User: How can a binder grip a site that mixes greasy side chains with polar groups and loop backbone, which cost energy to pull out of water? The target is a bacterial uracil-DNA glycosylase, possibly one domain of it, and the binder is an 88-residue minibinder.

Target: MAVDLPECIKCMHYYVTYDPAKPYGCRAMRFKSRRMPAQVVYAASGLVCQLFSMKMRPGNTGKGEKGG

Starting binder: SPEKEALKALKKLTKAIKKKKGIKKAGEKLLKAIEPFGKSSAKKLKKFMKKLKKLKNMVLADPEAPREALQYVNMTMVMVNQAIIANQ

Predicted starting complex, target first:
Amino acid sequence: MAVDLPECIKCMHYYVTYDPAKPYGCRAMRFKSRRMPAQVVYAASGLVCQLFSMKMRPGNTGKGEKGG
Amino acid sequence: SPEKEALKALKKLTKAIKKKKGIKKAGEKLLKAIEPFGKSSAKKLKKFMKKLKKLKNMVLADPEAPREALQYVNMTMVMVNQAIIANQ
């Protein structure tokens, strides 16, 4: 059975690093990696990421901000 | 030494977790101490990881543990594991 990990691409902390060796980053966990950060966290600690925060649509960040 | 500093910081975080006070400060110190320690041999890093796993289990067994406790243990375990992979 697969562990249900959060989808990092939907997390506000996720970013693309543009480093081909470590293309995926997580600002909350403070690391860059070759695999999706949630997979790296689980492999390292056996814990599911506890800092996942769903990102809002562009323009919804910070309540009342314009798009983009 | 980097190893001694990391062990000191881990001991301080462990005490802060038991007191349920000062966890953020102790956790940030530990993360900073891992930077130079992360250049150590995989063998030393694996020994440190065993101590982190014990701390993780202590936190999981405590229903009153502050959420910050597990977060800093988890962050530290990721950093150390990344260093093990890089150094083996």

Expert: Generally, by covering nonpolar surface while replacing the hydrogen bonds that water supplied. This binder lays helix 4 across the site, with further contacts from helices 2 and 3. All structures and binding effects here are computed and would need testing by experiment. Each step mutates the best design so far, the incumbent.

User: What does R67Y/M75L do on helix 4?

Expert: It is predicted to bind far worse. Binder M75 originally rests against target M29 and R30, while R67 has no lasting contact. The variant cannot be placed reliably, so neither mutation can be singled out.

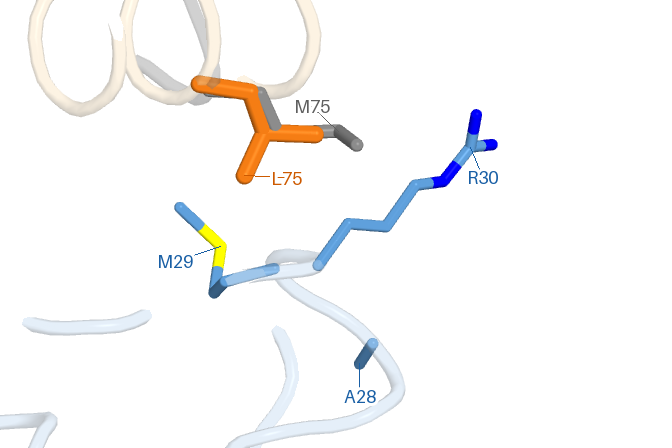
M75L is overlaid on the earlier pose near target A28, M29 and R30, with the old side chain gray, the new orange and target residues blue. Throughout, dashed lines are the polar contacts of just the one model drawn; the discussion ignores those that don't recur across predictions.

User: And L70T/V78I?

Expert: Predicted binding is much worse. In the incumbent, L70 covers target L47 and Q50, and V78 meets target F31 and V41. Threonine offers less greasy surface and isoleucine needs more room, but without a dependable pose these remain guesses.

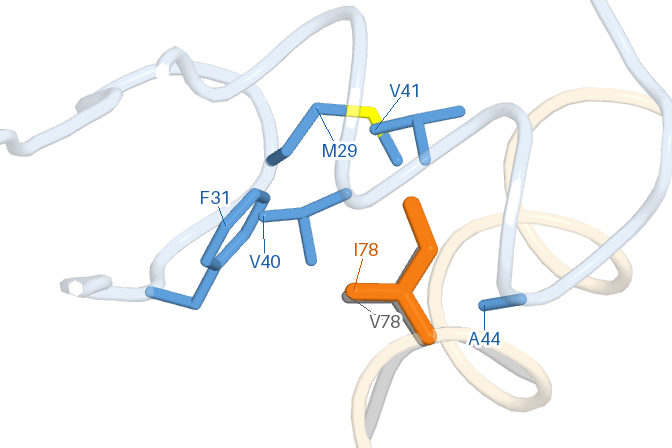
V78I is superimposed on the earlier pose beside target F31, V41 and A44.

User: How about Q71R/M75Y?

Expert: This too is predicted to bind far worse. Binder R71 still touches target L51, but Y75 keeps only target M29, and the salt bridge from binder E28 to target R30 disappears. The rigid ring may fit less well than flexible methionine, though the added positive charge could also matter.

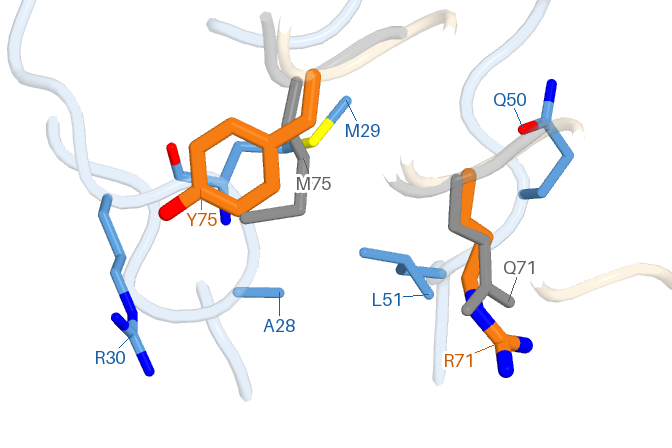
Q71R/M75Y is shown with target M29, R30, Q50 and L51.

User: What happens with Q82M alone?

Expert: Binding is expected to be much worse. Binder Q82 hydrogen-bonds to the backbone of target K32, which methionine's side chain cannot do. M82 instead lies against target F31 and A44, and the pose shifts. Target R30 trades binder E28 for E35, and binder K56 loses target S45 and L47. The new contacts apparently do not repay those losses.

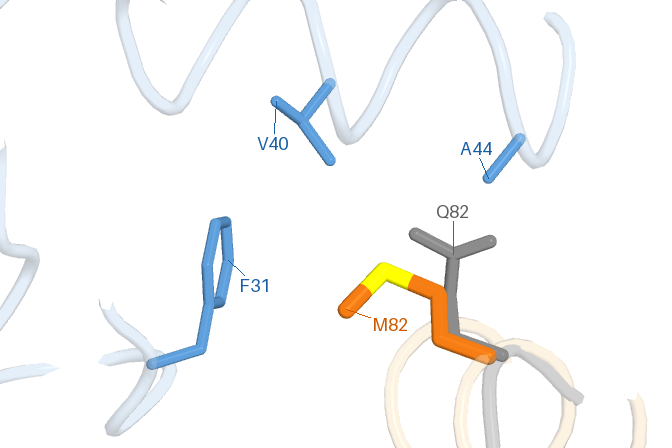
Q82M appears near target F31, V40 and A44, with the old binder overlaid on the new pose.

User: What about E28D/M77R?

Expert: The pair is predicted to bind far worse. Aspartate shortens the binder's reach toward target R30, and arginine puts a charge where M77 meets target S45. Either could hurt, but no trustworthy pose emerges to tell.

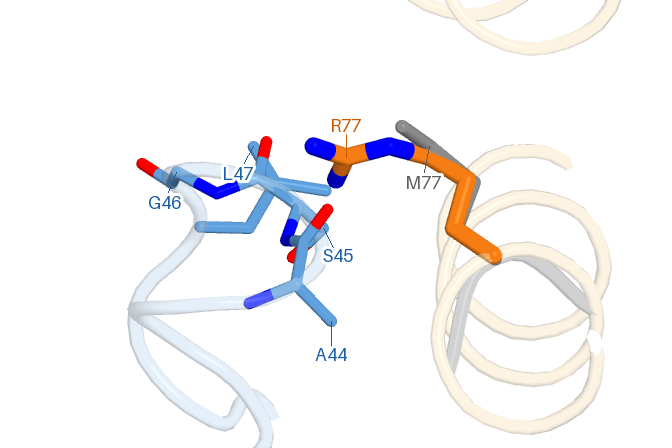
M77R is laid over the earlier pose beside target A44, S45 and L47.

User: And M77F/N81Q?

Expert: The prediction is worse binding. Both larger binder residues keep their partners, target S45 for F77 and target A44 for Q81, so the contacts do not explain the decline.

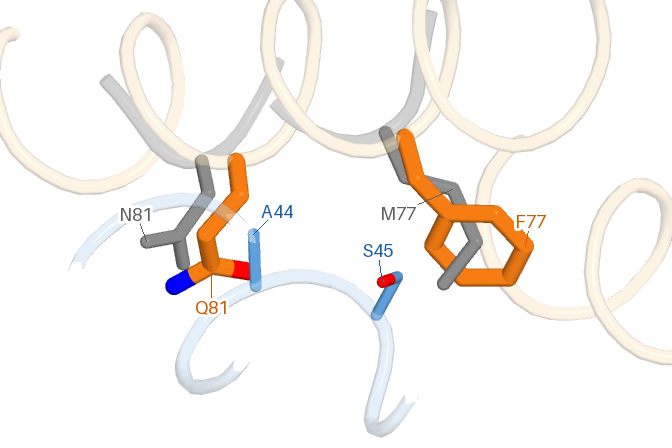
M77F/N81Q is shown beside target A44 and S45.

User: How does E28Q/N74F fare?

Expert: It is predicted to bind much worse, with no reliable placement. Binder N74 hydrogen-bonds to target S45 and touches L47. Phenylalanine cannot make that bond, and Q28 lacks the charge for a salt bridge to target R30. Either loss might contribute.

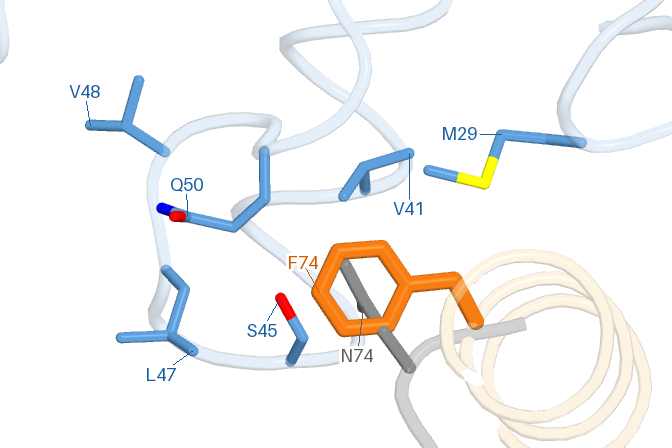
N74F is drawn among target M29, V41, S45, L47 and Q50.

User: What does L70F/Q71L give?

Expert: Modelled binding is worse. Although larger than leucine, binder F70 only grazes target L47 and Q50, while L71 stays against target L51. Extra hydrophobic bulk seems no substitute for fit.

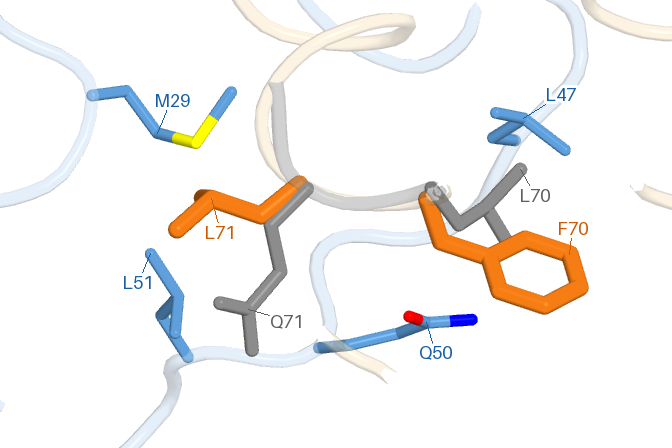
L70F/Q71L appears with target L47, Q50 and L51.

User: And E28W/N81T?

Expert: Far worse binding is predicted. Tryptophan removes the binder's charge partner for target R30, and threonine puts a branched side chain, often awkward in helices, where N81 meets target A44. The pose is too uncertain to confirm either explanation.

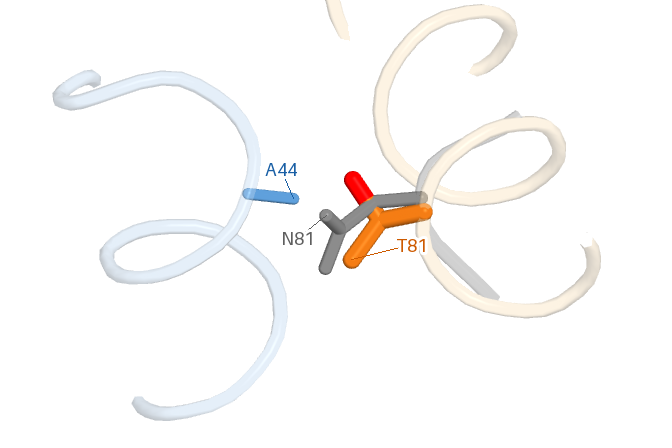
N81T is overlaid on the earlier pose next to target A44.

User: What about K19A on helix 1?

Expert: It is predicted to bind about the same. Neither lysine nor alanine makes steady contact with the target there, and the mutation is not kept.

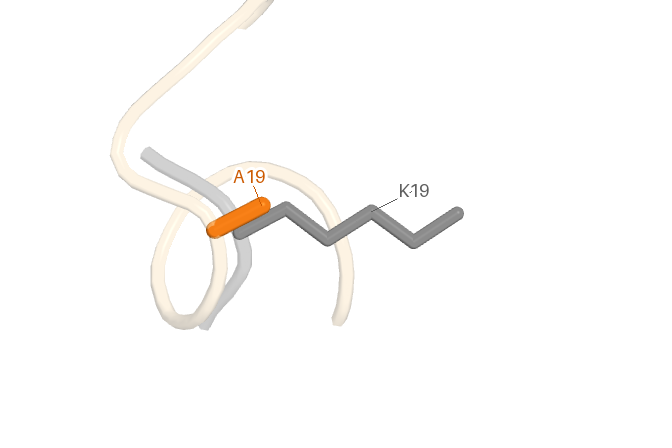
K19A is shown with no target residue near enough to draw.

User: How does E28L/N74S compare?

Expert: It is predicted to bind worse than the starting design, still the incumbent. Binder L28 merely brushes target R30. S74 loses the hydrogen bond to target S45 and hardly reaches its neighbors, and binder L70 loses target L47. Both mutations give up a polar interaction, so their costs cannot be separated.

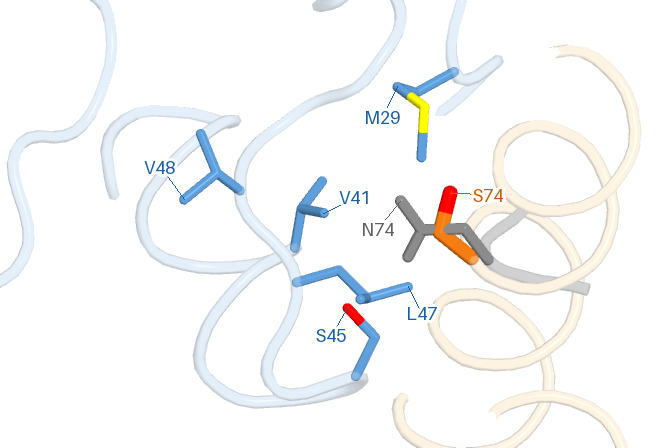
N74S is drawn near target M29, S45 and L47.

User: What does E64N/N74Q do?

Expert: This variant is predicted to bind better and becomes the incumbent. Glutamine carries the same amide as asparagine, one carbon farther out. Binder Q74 keeps the hydrogen bond to target S45, adds others to the loop backbone at L47, V48 and Q50, and nestles against M29, V41, C49 and Q50. Nearby, binder Q71 gains a hydrogen bond to the target Q50 backbone, and binder M75 exchanges target R30 for L51.

Binder position 64 lies in a loop with no steady contact before or after. The amide's longer reach is therefore the likelier cause, though the mutations arrive together and both carry forward.

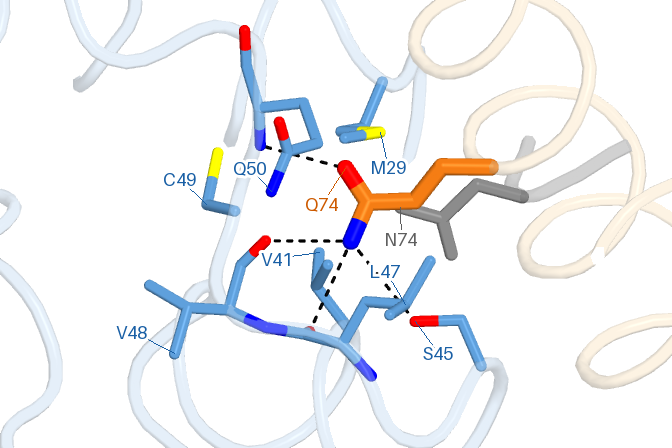
N74Q is shown among target M29, V41, S45, L47, V48, C49 and Q50.

User: What if E28K reverses that charge on helix 2?

Expert: Predicted binding is essentially unchanged, and E28 stays. The salt bridge to target R30 vanishes and K28 finds no steady partner. The bridge thus seems dispensable in this incumbent, perhaps because water competes for both charges. That cautions against blaming position 28 for the earlier paired results.

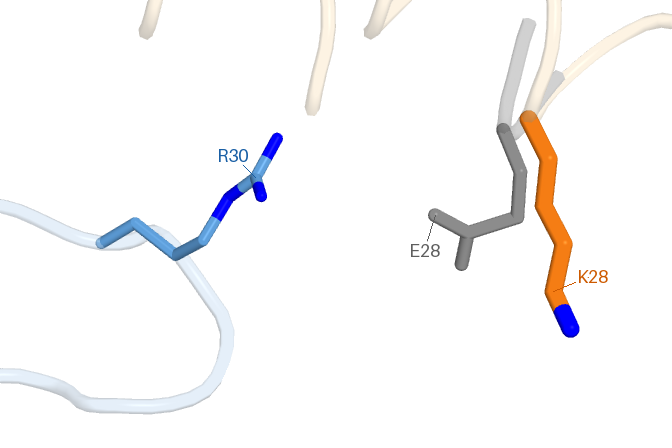
E28K appears with target R30.

User: And Q74S?

Expert: Serine is predicted to bind worse. It loses the hydrogen bonds and only skims target M29, S45, L47 and Q50. Binder M75 regains target R30, but binder L70 loses target L47. This step isolates position 74 and supports the idea that a long polar side chain suits this loop.

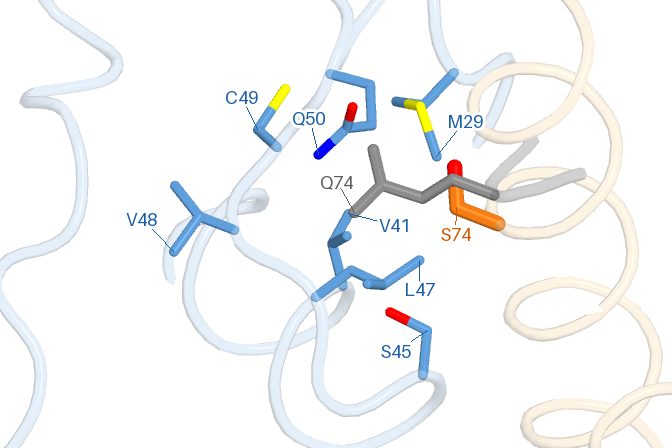
Q74S is drawn with target M29, S45, L47, V48 and Q50.

User: What about M77L?

Expert: The prediction is about level, so M77 remains. Leucine rests against target S45 just as methionine does, suggesting that a similarly sized nonpolar side chain serves equally well.

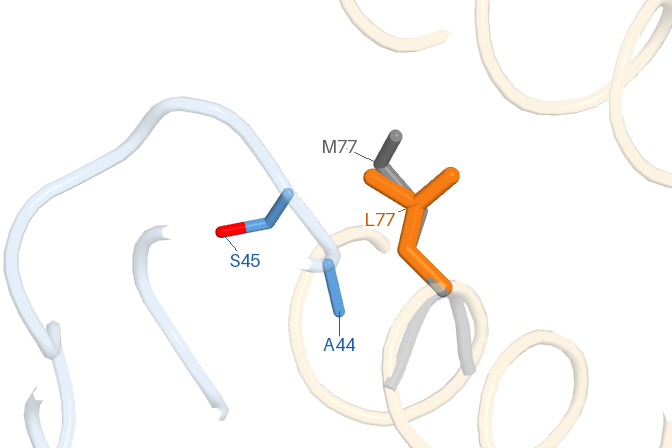
M77L is shown beside target A44 and S45.

User: How does Q71E fare?

Expert: It is expected to bind much as before and is not adopted. Binder E71 keeps target L51 but loses Q50, including the backbone hydrogen bond. That bond appears to add little overall.

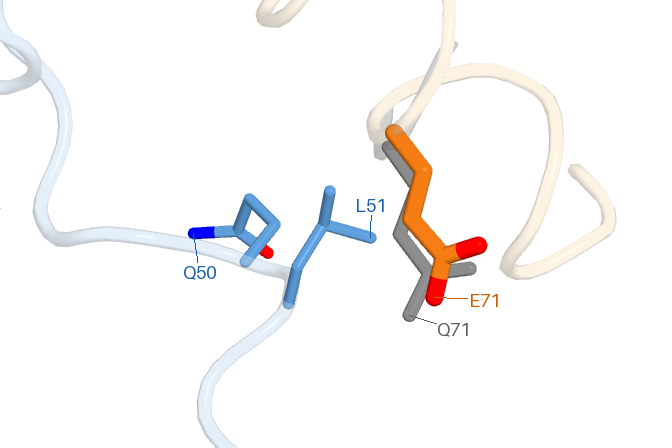
Q71E appears next to target Q50 and L51.

User: And K56L on helix 3?

Expert: Computed binding holds steady, and K56 is retained. Leucine gives up the hydrogen bond to the target S45 backbone but still covers target L47. Lysine's hydrocarbon stem may matter more here than its charged tip.

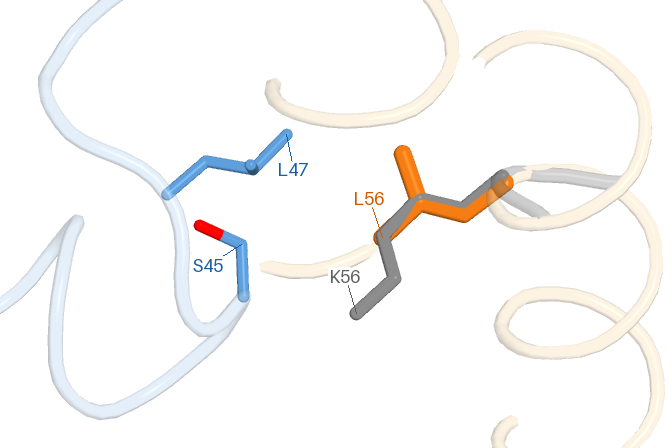
K56L is drawn with target S45 and L47.

User: What does Q82N do?

Expert: It is predicted to bind better and joins the incumbent. By this stage binder Q82 no longer shows its original bond to target K32 and only brushes V40. N82 lightly touches target F31 and V40. A shorter amide may be easier to accommodate at this edge, but such faint contacts do not explain the gain.

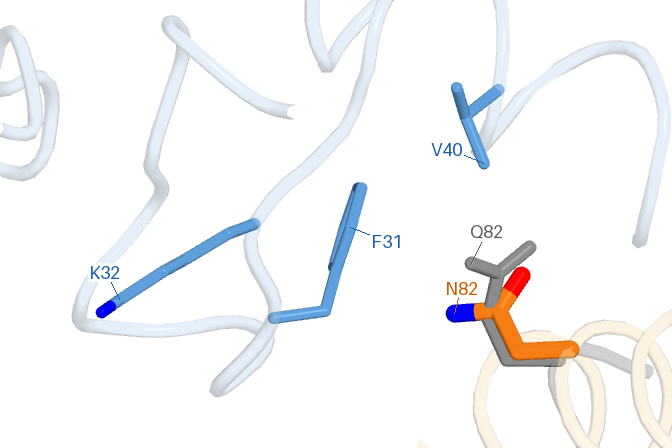
Q82N is shown near target F31, K32 and V40.

User: And Q71N/N81Q?

Expert: The pair is predicted to bind worse. The shorter binder N71 keeps target L51 but loses Q50, while Q81 still meets target A44. Q71E loses Q50 without evident cost, and N81Q occurs in another unfavorable pair, so suspicion falls on N81Q, although it is never tested alone.

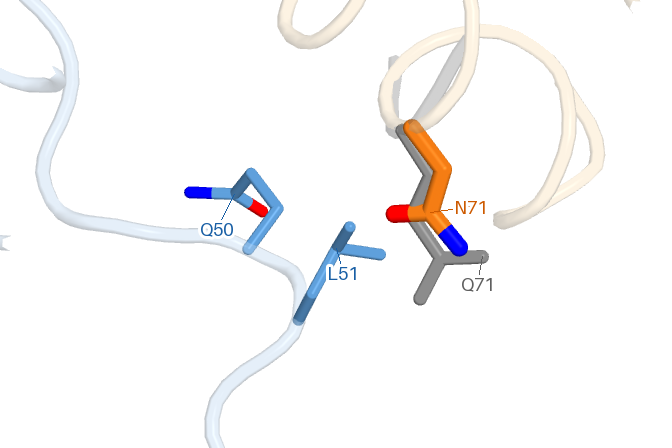
Q71N appears beside target Q50 and L51.

User: Which design comes out best?

Expert: The one carrying E64N/N74Q/Q82N, which is predicted to bind far better than the start, with a confidently modelled interface.

Final binder: SPEKEALKALKKLTKAIKKKKGIKKAGEKLLKAIEPFGKSSAKKLKKFMKKLKKLKNMVLADPNAPREALQYVQMTMVMVNNAIIANQ

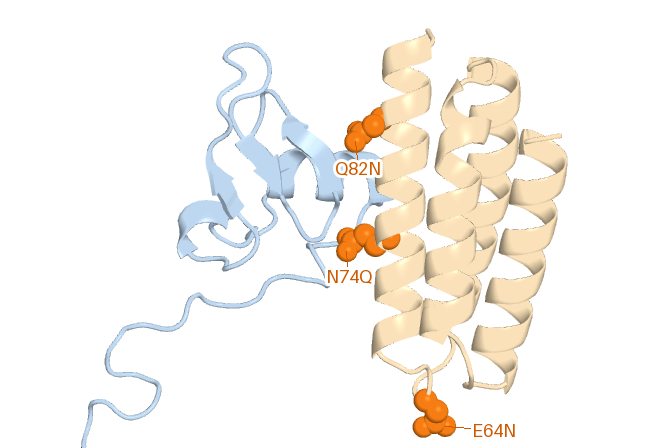
The final complex shows the target in pale blue, the binder in pale orange and side chains that differ from the start as orange spheres.

User: So what does this target want from a binder?

Expert: The predictions favor a helix with a well-placed amide amid nonpolar contacts. Glutamine at binder position 74 reaches target S45 and the backbone of L47, V48 and Q50. Around it, binder L60 and L70 cover target L47, M75 meets target M29 and L51, and V78 meets target F31, V41 and A44. Compact asparagine is favored at binder position 82 and, less certainly, at 81.

There is latitude elsewhere on the binder: position 77 accepts leucine, and the E28 salt bridge and the K56 and Q71 hydrogen bonds each appear individually expendable. The predictions disfavor serine at 74 and methionine at 82. Aromatic rings at 70, 74, 75 or 77 also look best avoided, though that evidence comes only from paired mutations.